# An antibody Fv against the protein component of ribonuclease P

A glutamate at the end of a helix, cradled by one antibody loop, marks this site on the ribonuclease P protein component from Gammaproteobacteria. All structures and binding effects described here are computed, and only experiments could confirm them.

Target sequence: MTSYTFTRELRLLTPAQFKSVFAKPIKASSAEITLLAIPNSEQHPRIGLTVAKRFVKKAHQRNRIKRIIRDNFRLHQHELPPVDIVVLVRNGVVEMENAELHKLVEKLWRKLTRRYNG

Starting design: VH: DVKLVESGGGLVKLGGSLKLSCAASGFTFSTYFMSWVRQTPEKRLELVAVISYRGWFKYYPDTVKGRFTISRDNAQNTLYLQMSSLKSEDTALYYCARVMKDERGIFDYWGQGTTLTVSS VL: DVVMTQTPLSLPVSLGDQASISCRSSQSLVNSAGTNMLHWYLQKPGQSPKLLIYKVSNRFSGVPDRFSGSGSGTDFTLKISRVEAEDLGVYFCSQSVQTSVTFGGGTKLEIK

Modelled complex:
Amino acid sequence: MTSYTFTRELRLLTPAQFKSVFAKPIKASSAEITLLAIPNSEQHPRIGLTVAKRFVKKAHQRNRIKRIIRDNFRLHQHELPPVDIVVLVRNGVVEMENAELHKLVEKLWRKLTRRYNG
Amino acid sequence: DVKLVESGGGLVKLGGSLKLSCAASGFTFSTYFMSWVRQTPEKRLELVAVISYRGWFKYYPDTVKGRFTISRDNAQNTLYLQMSSLKSEDTALYYCARVMKDERGIFDYWGQGTTLTVSS
Amino acid sequence: DVVMTQTPLSLPVSLGDQASISCRSSQSLVNSAGTNMLHWYLQKPGQSPKLLIYKVSNRFSGVPDRFSGSGSGTDFTLKISRVEAEDLGVYFCSQSVQTSVTFGGGTKLEIK
Repeated sequence: MTSYTFTRELRLLTPAQFKSVFAKPIKASSAEITLLAIPNSEQHPRIGLTVAKRFVKKAHQRNRIKRIIRDNFRLHQHELPPVDIVVLVRNGVVEMENAELHKLVEKLWRKLTRRYNG
Repeated sequence: DVKLVESGGGLVKLGGSLKLSCAASGFTFSTYFMSWVRQTPEKRLELVAVISYRGWFKYYPDTVKGRFTISRDNAQNTLYLQMSSLKSEDTALYYCARVMKDERGIFDYWGQGTTLTVSS
Repeated sequence: DVVMTQTPLSLPVSLGDQASISCRSSQSLVNSAGTNMLHWYLQKPGQSPKLLIYKVSNRFSGVPDRFSGSGSGTDFTLKISRVEAEDLGVYFCSQSVQTSVTFGGGTKLEIK
């Protein structure tokens, strides 16, 4: 059976992994969210989430945004290329409803994947 | 029983185009990555293309990137390979192969293959 | 791309013999989870390839227990404890540590 769990292998865990993505990334963005990605050496994507306090002041909103993006990534993991992804958010993301945020993130995954495919 | 049947092979001139098909049955097609793998006249096996469940992700080695397009129709349980700008090096037996569940790059069932011959 | 080198190219045997086939890779086949992503396929005469063993030592469905795989890193071995006529054909190793899956050149198992 196909697994859709969010395992440790799907995470960016170290500052070095994050730093690597910022060097020369593939970019997919909207006004609210920017995805940065580089090819990795795996057979699956990995994700690193950053939700800065300067953009999202309340902790429960940061946790909500992280949860939605992580869940959406988990559900689409098998459609994504082998890239390391860093997710950057801006304050407009707080005003988005959960369903709206899911739709935006899905559009950005598809945009990123199209740019990877070339 | 898992069944993969390729078709559409033939003789094509240099620079020509051809579309291969693979009819799938005996499994839930839409929940498997699919691939094309070719066997050269020297009997070497080479990955040609891979496609994800819904077709968002596609992979091609550099030897065919830009010339070949993998696609799928999950409603018709059919995998495709559109080939263009064909070269003599593309002469091979082309297999449709199913990717093992949750194991990108492991090919658990293969069809019988369809032959492409590229002539000068 | 990862280069996969098989030895020998041809392996003549008598029925009932033990057979051993080597596969070496140009770089480690260990993925980030610590798993060796090395697989074996058998192509019997006139047939398409069939998955035999995946991830070094896991026999695919229907594969007899006389087939066993071992190795790690860059050096891997497929063994057949007692060769039967149905085991004849060409054996290919393959790596899937990278999206650019590559295959060895094949080892033909044939009767002396």

The prefixes H: and L: mark the binder's heavy and light chains, and unprefixed residues belong to the target. Numbering is sequential along each chain.

At the start, CDR-H2 surrounds Glu79, CDR-H3 reaches the target's N-terminus and Gln43, and the light chain meets Glu9, Glu42 and Gln43. Each candidate is made from the running best and compared with it.

## H:G105K, L:S32K, L:A33G and L:V101T

Together, these mutations are predicted to impair binding. In CDR-L1, L:Lys32 rests against Glu42 without the serine's hydrogen bond, and L:Gly33 loses Glu9. H:Lys105 only grazes Gln43, while L:Thr101 has no stable contact. Hydrogen bonds to Gln43 also rearrange, so no single mutation can be blamed.

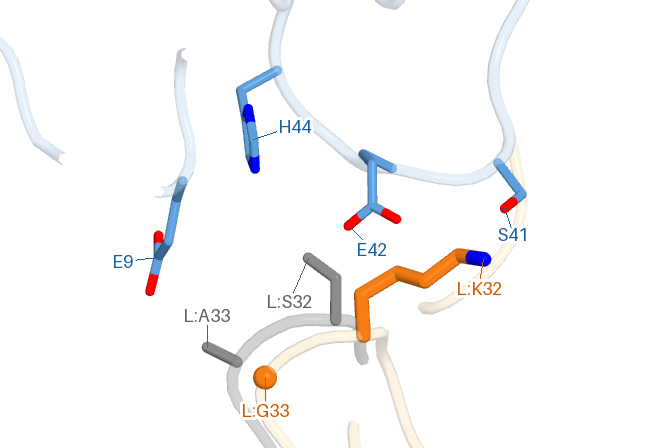
L:S32K and L:A33G near Glu9 and Glu42, with old side chains gray, new ones orange and target residues blue. Throughout, dashed lines are the polar contacts of just the one model drawn; only those that persist from model to model count as bonds in the text.

## H:S52F, H:Y53E, H:F57L and H:K101N

Predicted binding is greatly reduced. The candidate cannot be placed reliably, so its contacts are unknown. It removes the H:Ser52 hydroxyl that bonds to Glu79 and introduces an acid near that glutamate, both plausible costs.

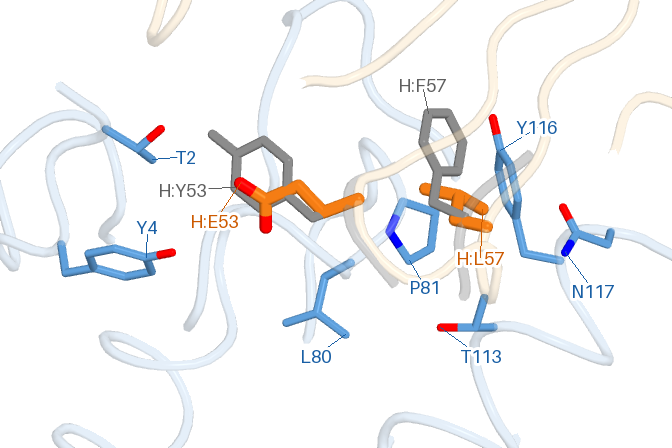
H:F57L and H:Y53E with Thr2, Leu80, Pro81 and Tyr116.

## H:M100K

Predicted binding is essentially unchanged, and the mutation is not kept. Neither methionine nor lysine holds a target contact at this CDR-H3 position. The nearby H:Arg104 loses its backbone hydrogen bond to Gln43, apparently at little cost.

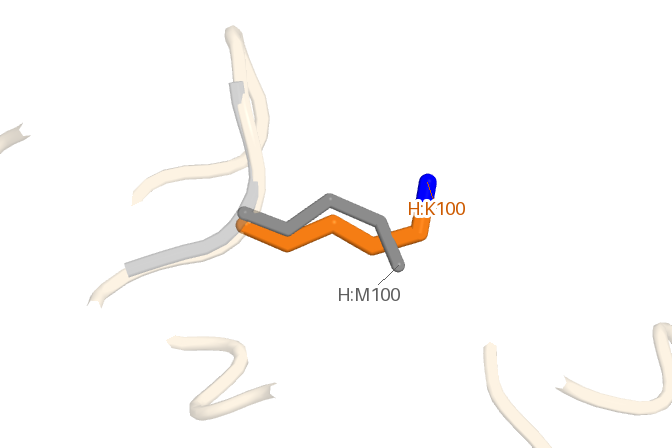
H:M100K, with no target residue close enough to draw.

## H:W56H

This CDR-H2 mutation is predicted to impair binding. Tryptophan spans His76, Glu79, Glu106 and Arg110, whereas histidine keeps the backbone hydrogen bonds but covers only Glu79 and Arg110. H:Lys58 also loses its bond to Asn117. The smaller ring probably fills this helical surface less well.

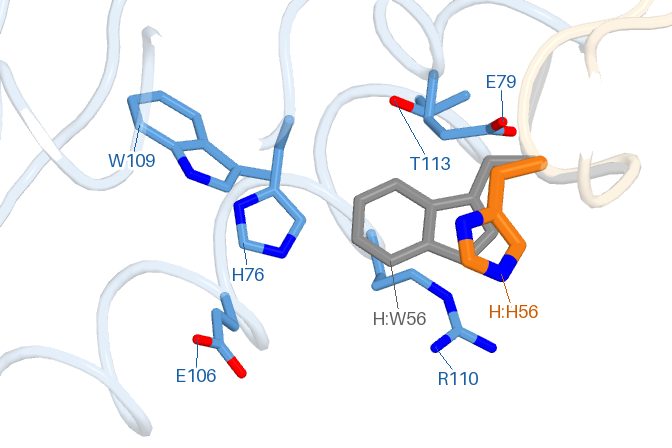
H:W56H among His76, Glu79, Glu106 and Arg110.

## L:V101T

Alone, L:V101T leaves predicted binding about the same and is set aside. The CDR-L3 valine merely brushes Gln43, and the similarly sized threonine makes no lasting contact. The first candidate's loss therefore probably arises from its other mutations.

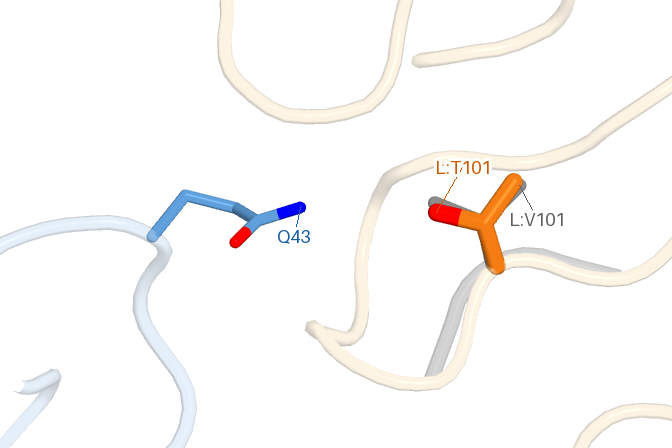
L:V101T beside Gln43.

## L:S32Y

Predicted binding is reduced. Tyrosine lies against Glu9, Glu42 and His44 but gives up the serine's hydrogen bond to Glu42, and H:Lys101 loses its bond to Thr2. Lysine here also forfeits the Glu42 bond, suggesting that a short donor suits this carboxylate better than a bulky one.

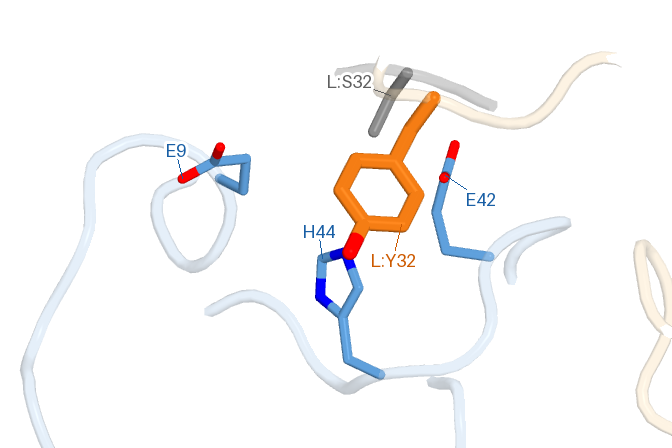
L:S32Y with Glu9, Glu42 and His44.

## H:Y53R

This mutation is predicted to impair binding severely. The CDR-H2 tyrosine lies against Thr2 and His78 while its backbone bonds to Glu79. Arginine yields no dependable model, so contacts cannot explain the loss, but a neighbouring glutamate evidently does not guarantee a welcome for positive charge.

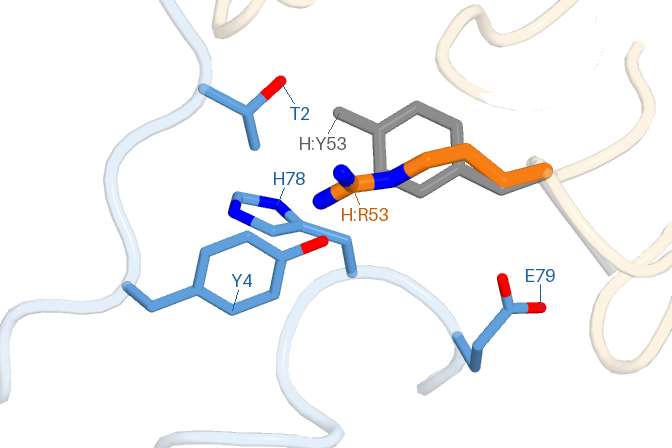
H:Y53R laid onto the earlier design's pose, near Thr2, His78 and Glu79.

## H:S52K, H:Y53F, H:D102E and H:R104Y

Predicted binding is sharply reduced. H:Arg104 in CDR-H3 donates hydrogen bonds to the backbones of Gln43, Gln77 and Leu80, whereas tyrosine only leans on Gln43. H:Lys52 bonds to the Leu80 backbone in place of Glu79, and H:Phe53 and H:Trp56 lose their backbone bonds to Glu79. H:Glu102 still holds Ser3. Either disrupted network could account for the loss.

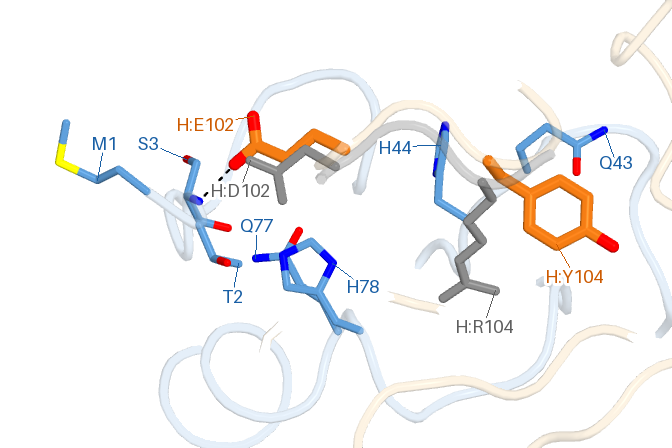
H:R104Y and H:D102E with Ser3, Gln43 and Gln77.

## H:F57N

This CDR-H2 mutation is predicted to impair binding greatly. Phenylalanine covers a largely nonpolar patch formed by Leu80, Pro81, Pro82 and Tyr116. Asparagine gains a hydrogen bond to the Leu80 backbone but releases Pro82 and Tyr116, and its neighbours lose their bonds to Asn117. The new polar contact seems a poor exchange for burying an aromatic ring.

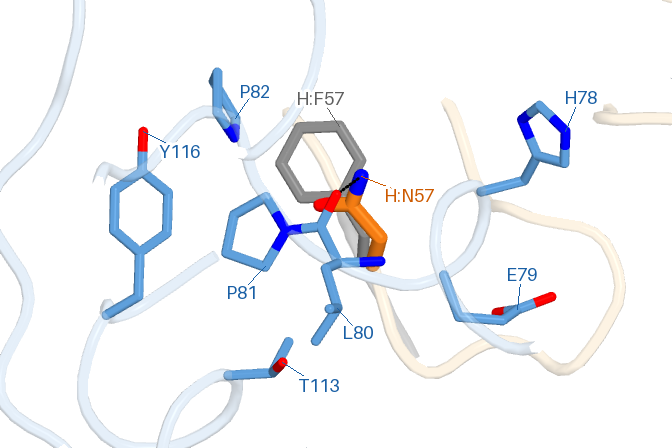
H:F57N against Leu80, Pro81, Pro82 and Tyr116.

## H:Y53P, H:D102E, H:R104H and L:A33M

Predicted binding is reduced for this candidate. H:Pro53, lacking an amide hydrogen, loses the backbone bond to Glu79. H:His104 bonds to Gln43 but no longer reaches Gln77 or Leu80. H:Glu102 retains Ser3, and L:Met33 scarcely meets Glu9. The missing hydrogen bonds are likely contributors, though their effects cannot be separated.

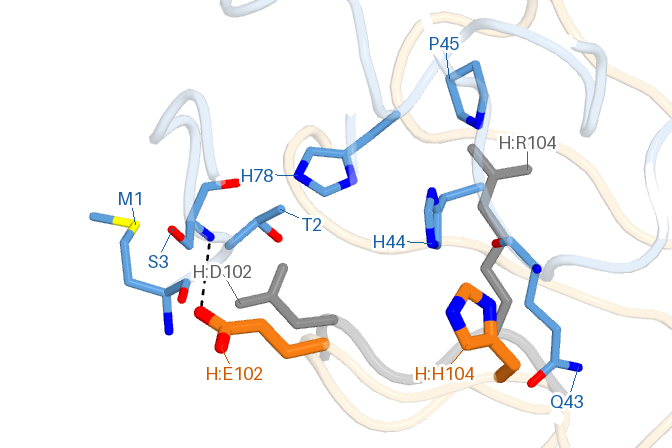
H:R104H and H:D102E near Thr2, Ser3 and Gln43.

## H:Y53L

This mutation is predicted to improve binding, and the candidate replaces the starting design as the running best. Leucine gives up Thr2 but keeps the His78 contact and the backbone bond to Glu79. New backbone hydrogen bonds join H:Gly55 to Glu79 and H:Thr31 to Thr2. A smaller nonpolar side chain may let the loops settle more closely.

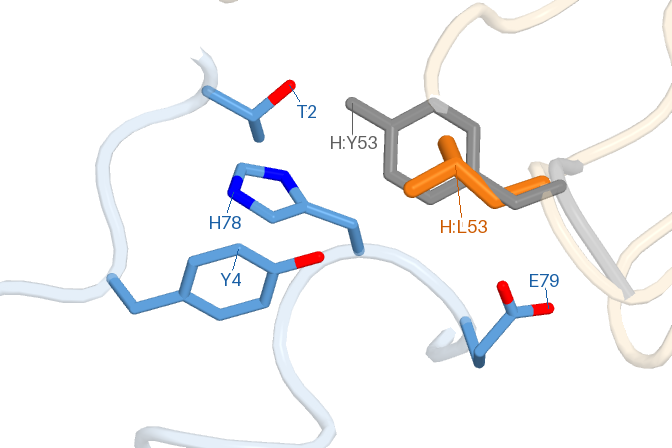
H:Y53L beside Thr2, His78 and Glu79.

## H:R54G, H:W56F, H:K58N and H:D102G

Against the new running best, predicted binding is greatly reduced. H:Phe56, like histidine before it, misses His76 and Glu106. H:Gly54 keeps only its backbone bond to Glu79, H:Gly102 lets go of Ser3, and H:Asn58 remains marginal. H:Leu53 and H:Gly55 also lose their bonds to Glu79, perhaps because the extra glycine loosens CDR-H2.

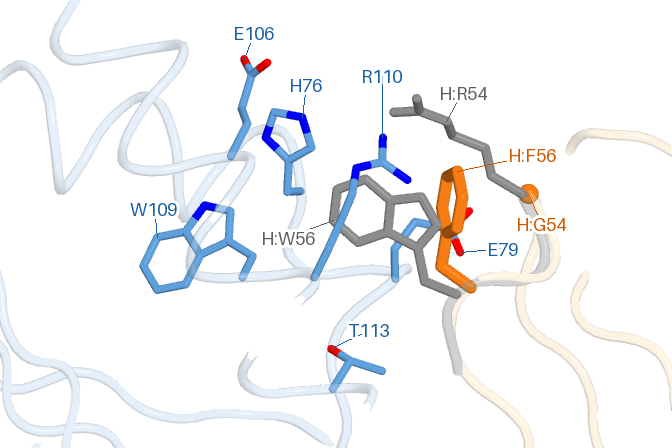
H:W56F and H:R54G with His76, Glu79, Glu106 and Arg110.

## H:S52Y, H:L53V, H:K101Y and H:D102Y

This combination is predicted to impair binding severely. H:Tyr102 finds Tyr4 and His78, but H:Tyr101 abandons Met1 and Thr2. Hydrogen bonds to Glu79 disappear at H:Tyr52, H:Val53, H:Gly55 and H:Trp56. A new salt bridge from H:Arg54 to Glu79 apparently cannot compensate.

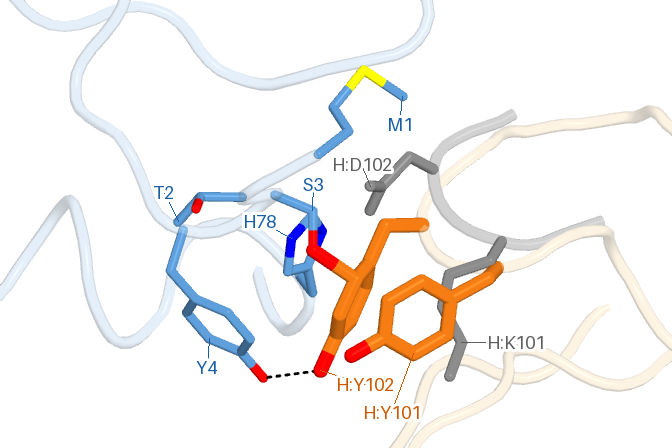
H:D102Y and H:K101Y near Met1, Thr2, Tyr4 and His78.

## H:T31Q, H:L53N, H:F57V and L:S96G

Predicted binding is greatly reduced, and no trustworthy arrangement of the complex emerges. The replaced residues include those covering His78 and the Pro81 patch. Losing the H:Phe57 ring is a reasonable suspect given H:F57N, but this candidate does not isolate it.

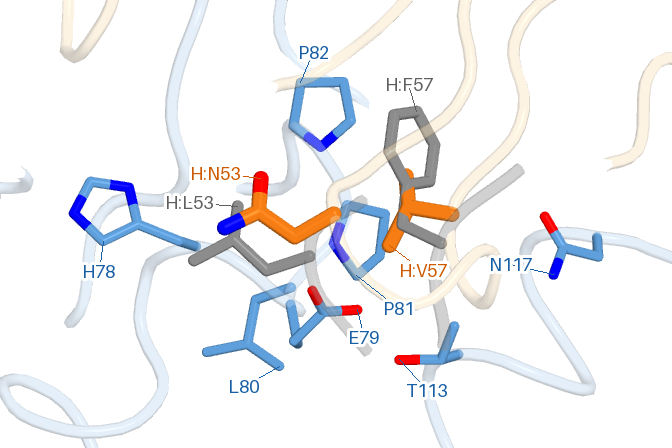
H:F57V and H:L53N with His78, Glu79, Pro81 and Pro82.

## H:R54K, H:V99H, L:V97L and L:T99P

Predicted binding is improved, and all four mutations are carried forward. H:Lys54 preserves the arginine's contacts with Glu79, and H:His99, like the valine, has no stable target contact. In CDR-L3, L:Leu97 now rests on Ser41, while L:Pro99 trades a hydrogen bond to Gln43 for contact with Pro82. L:Ser32 adds a backbone bond to Glu42. Closer light-chain packing may explain the gain, although no single mutation can be credited.

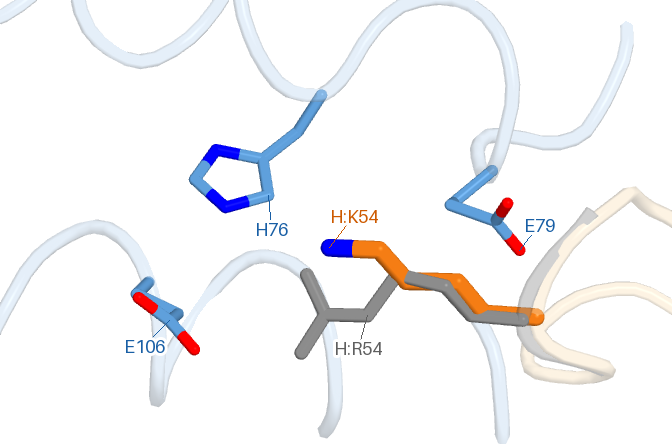
H:R54K near His76, Glu79 and Glu106.

## The final design

The overall best combines H:Y53L, H:R54K, H:V99H, L:V97L and L:T99P. Its predicted binding is improved over the start, and its interface is modelled with confidence.

Final design: VH: DVKLVESGGGLVKLGGSLKLSCAASGFTFSTYFMSWVRQTPEKRLELVAVISLKGWFKYYPDTVKGRFTISRDNAQNTLYLQMSSLKSEDTALYYCARHMKDERGIFDYWGQGTTLTVSS VL: DVVMTQTPLSLPVSLGDQASISCRSSQSLVNSAGTNMLHWYLQKPGQSPKLLIYKVSNRFSGVPDRFSGSGSGTDFTLKISRVEAEDLGVYFCSQSLQPSVTFGGGTKLEIK

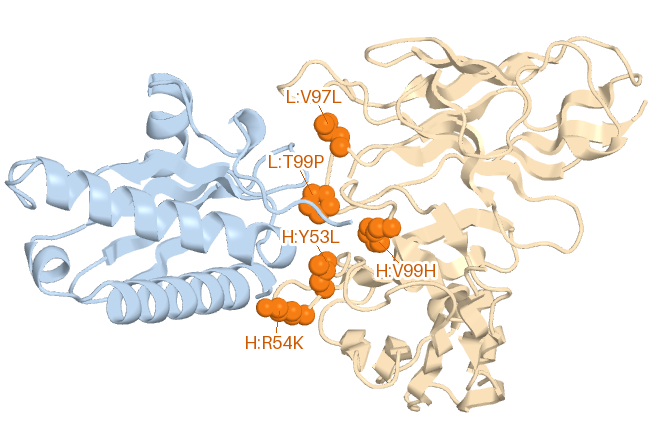
The whole final complex, with the target pale blue, the binder pale orange and side chains that differ from the start as orange spheres.

## What this target wants from a binder

The predictions favor a CDR-H2 that encloses Glu79 with hydrogen bonds from the small H:Ser52 and the backbone of H:Leu53 through H:Trp56. Beside His78, leucine is preferred to tyrosine, and arginine is strongly disfavored. Large aromatic side chains complete this loop, with H:Trp56 across the helices and H:Phe57 on the patch from Leu80 to Pro82 and Tyr116.

Around Glu42 and Gln43, the predictions favor a short hydrogen-bond donor at L:Ser32. They also point to the long, branched donor of H:Arg104 and nonpolar packing by L:Leu97 and L:Pro99, though that evidence comes only from combined mutations. The changes to avoid are shrinking H:Trp56 or H:Phe57, enlarging L:Ser32 or, less certainly, H:Ser52, and gaining new contacts at the expense of the hydrogen bonds around Glu79.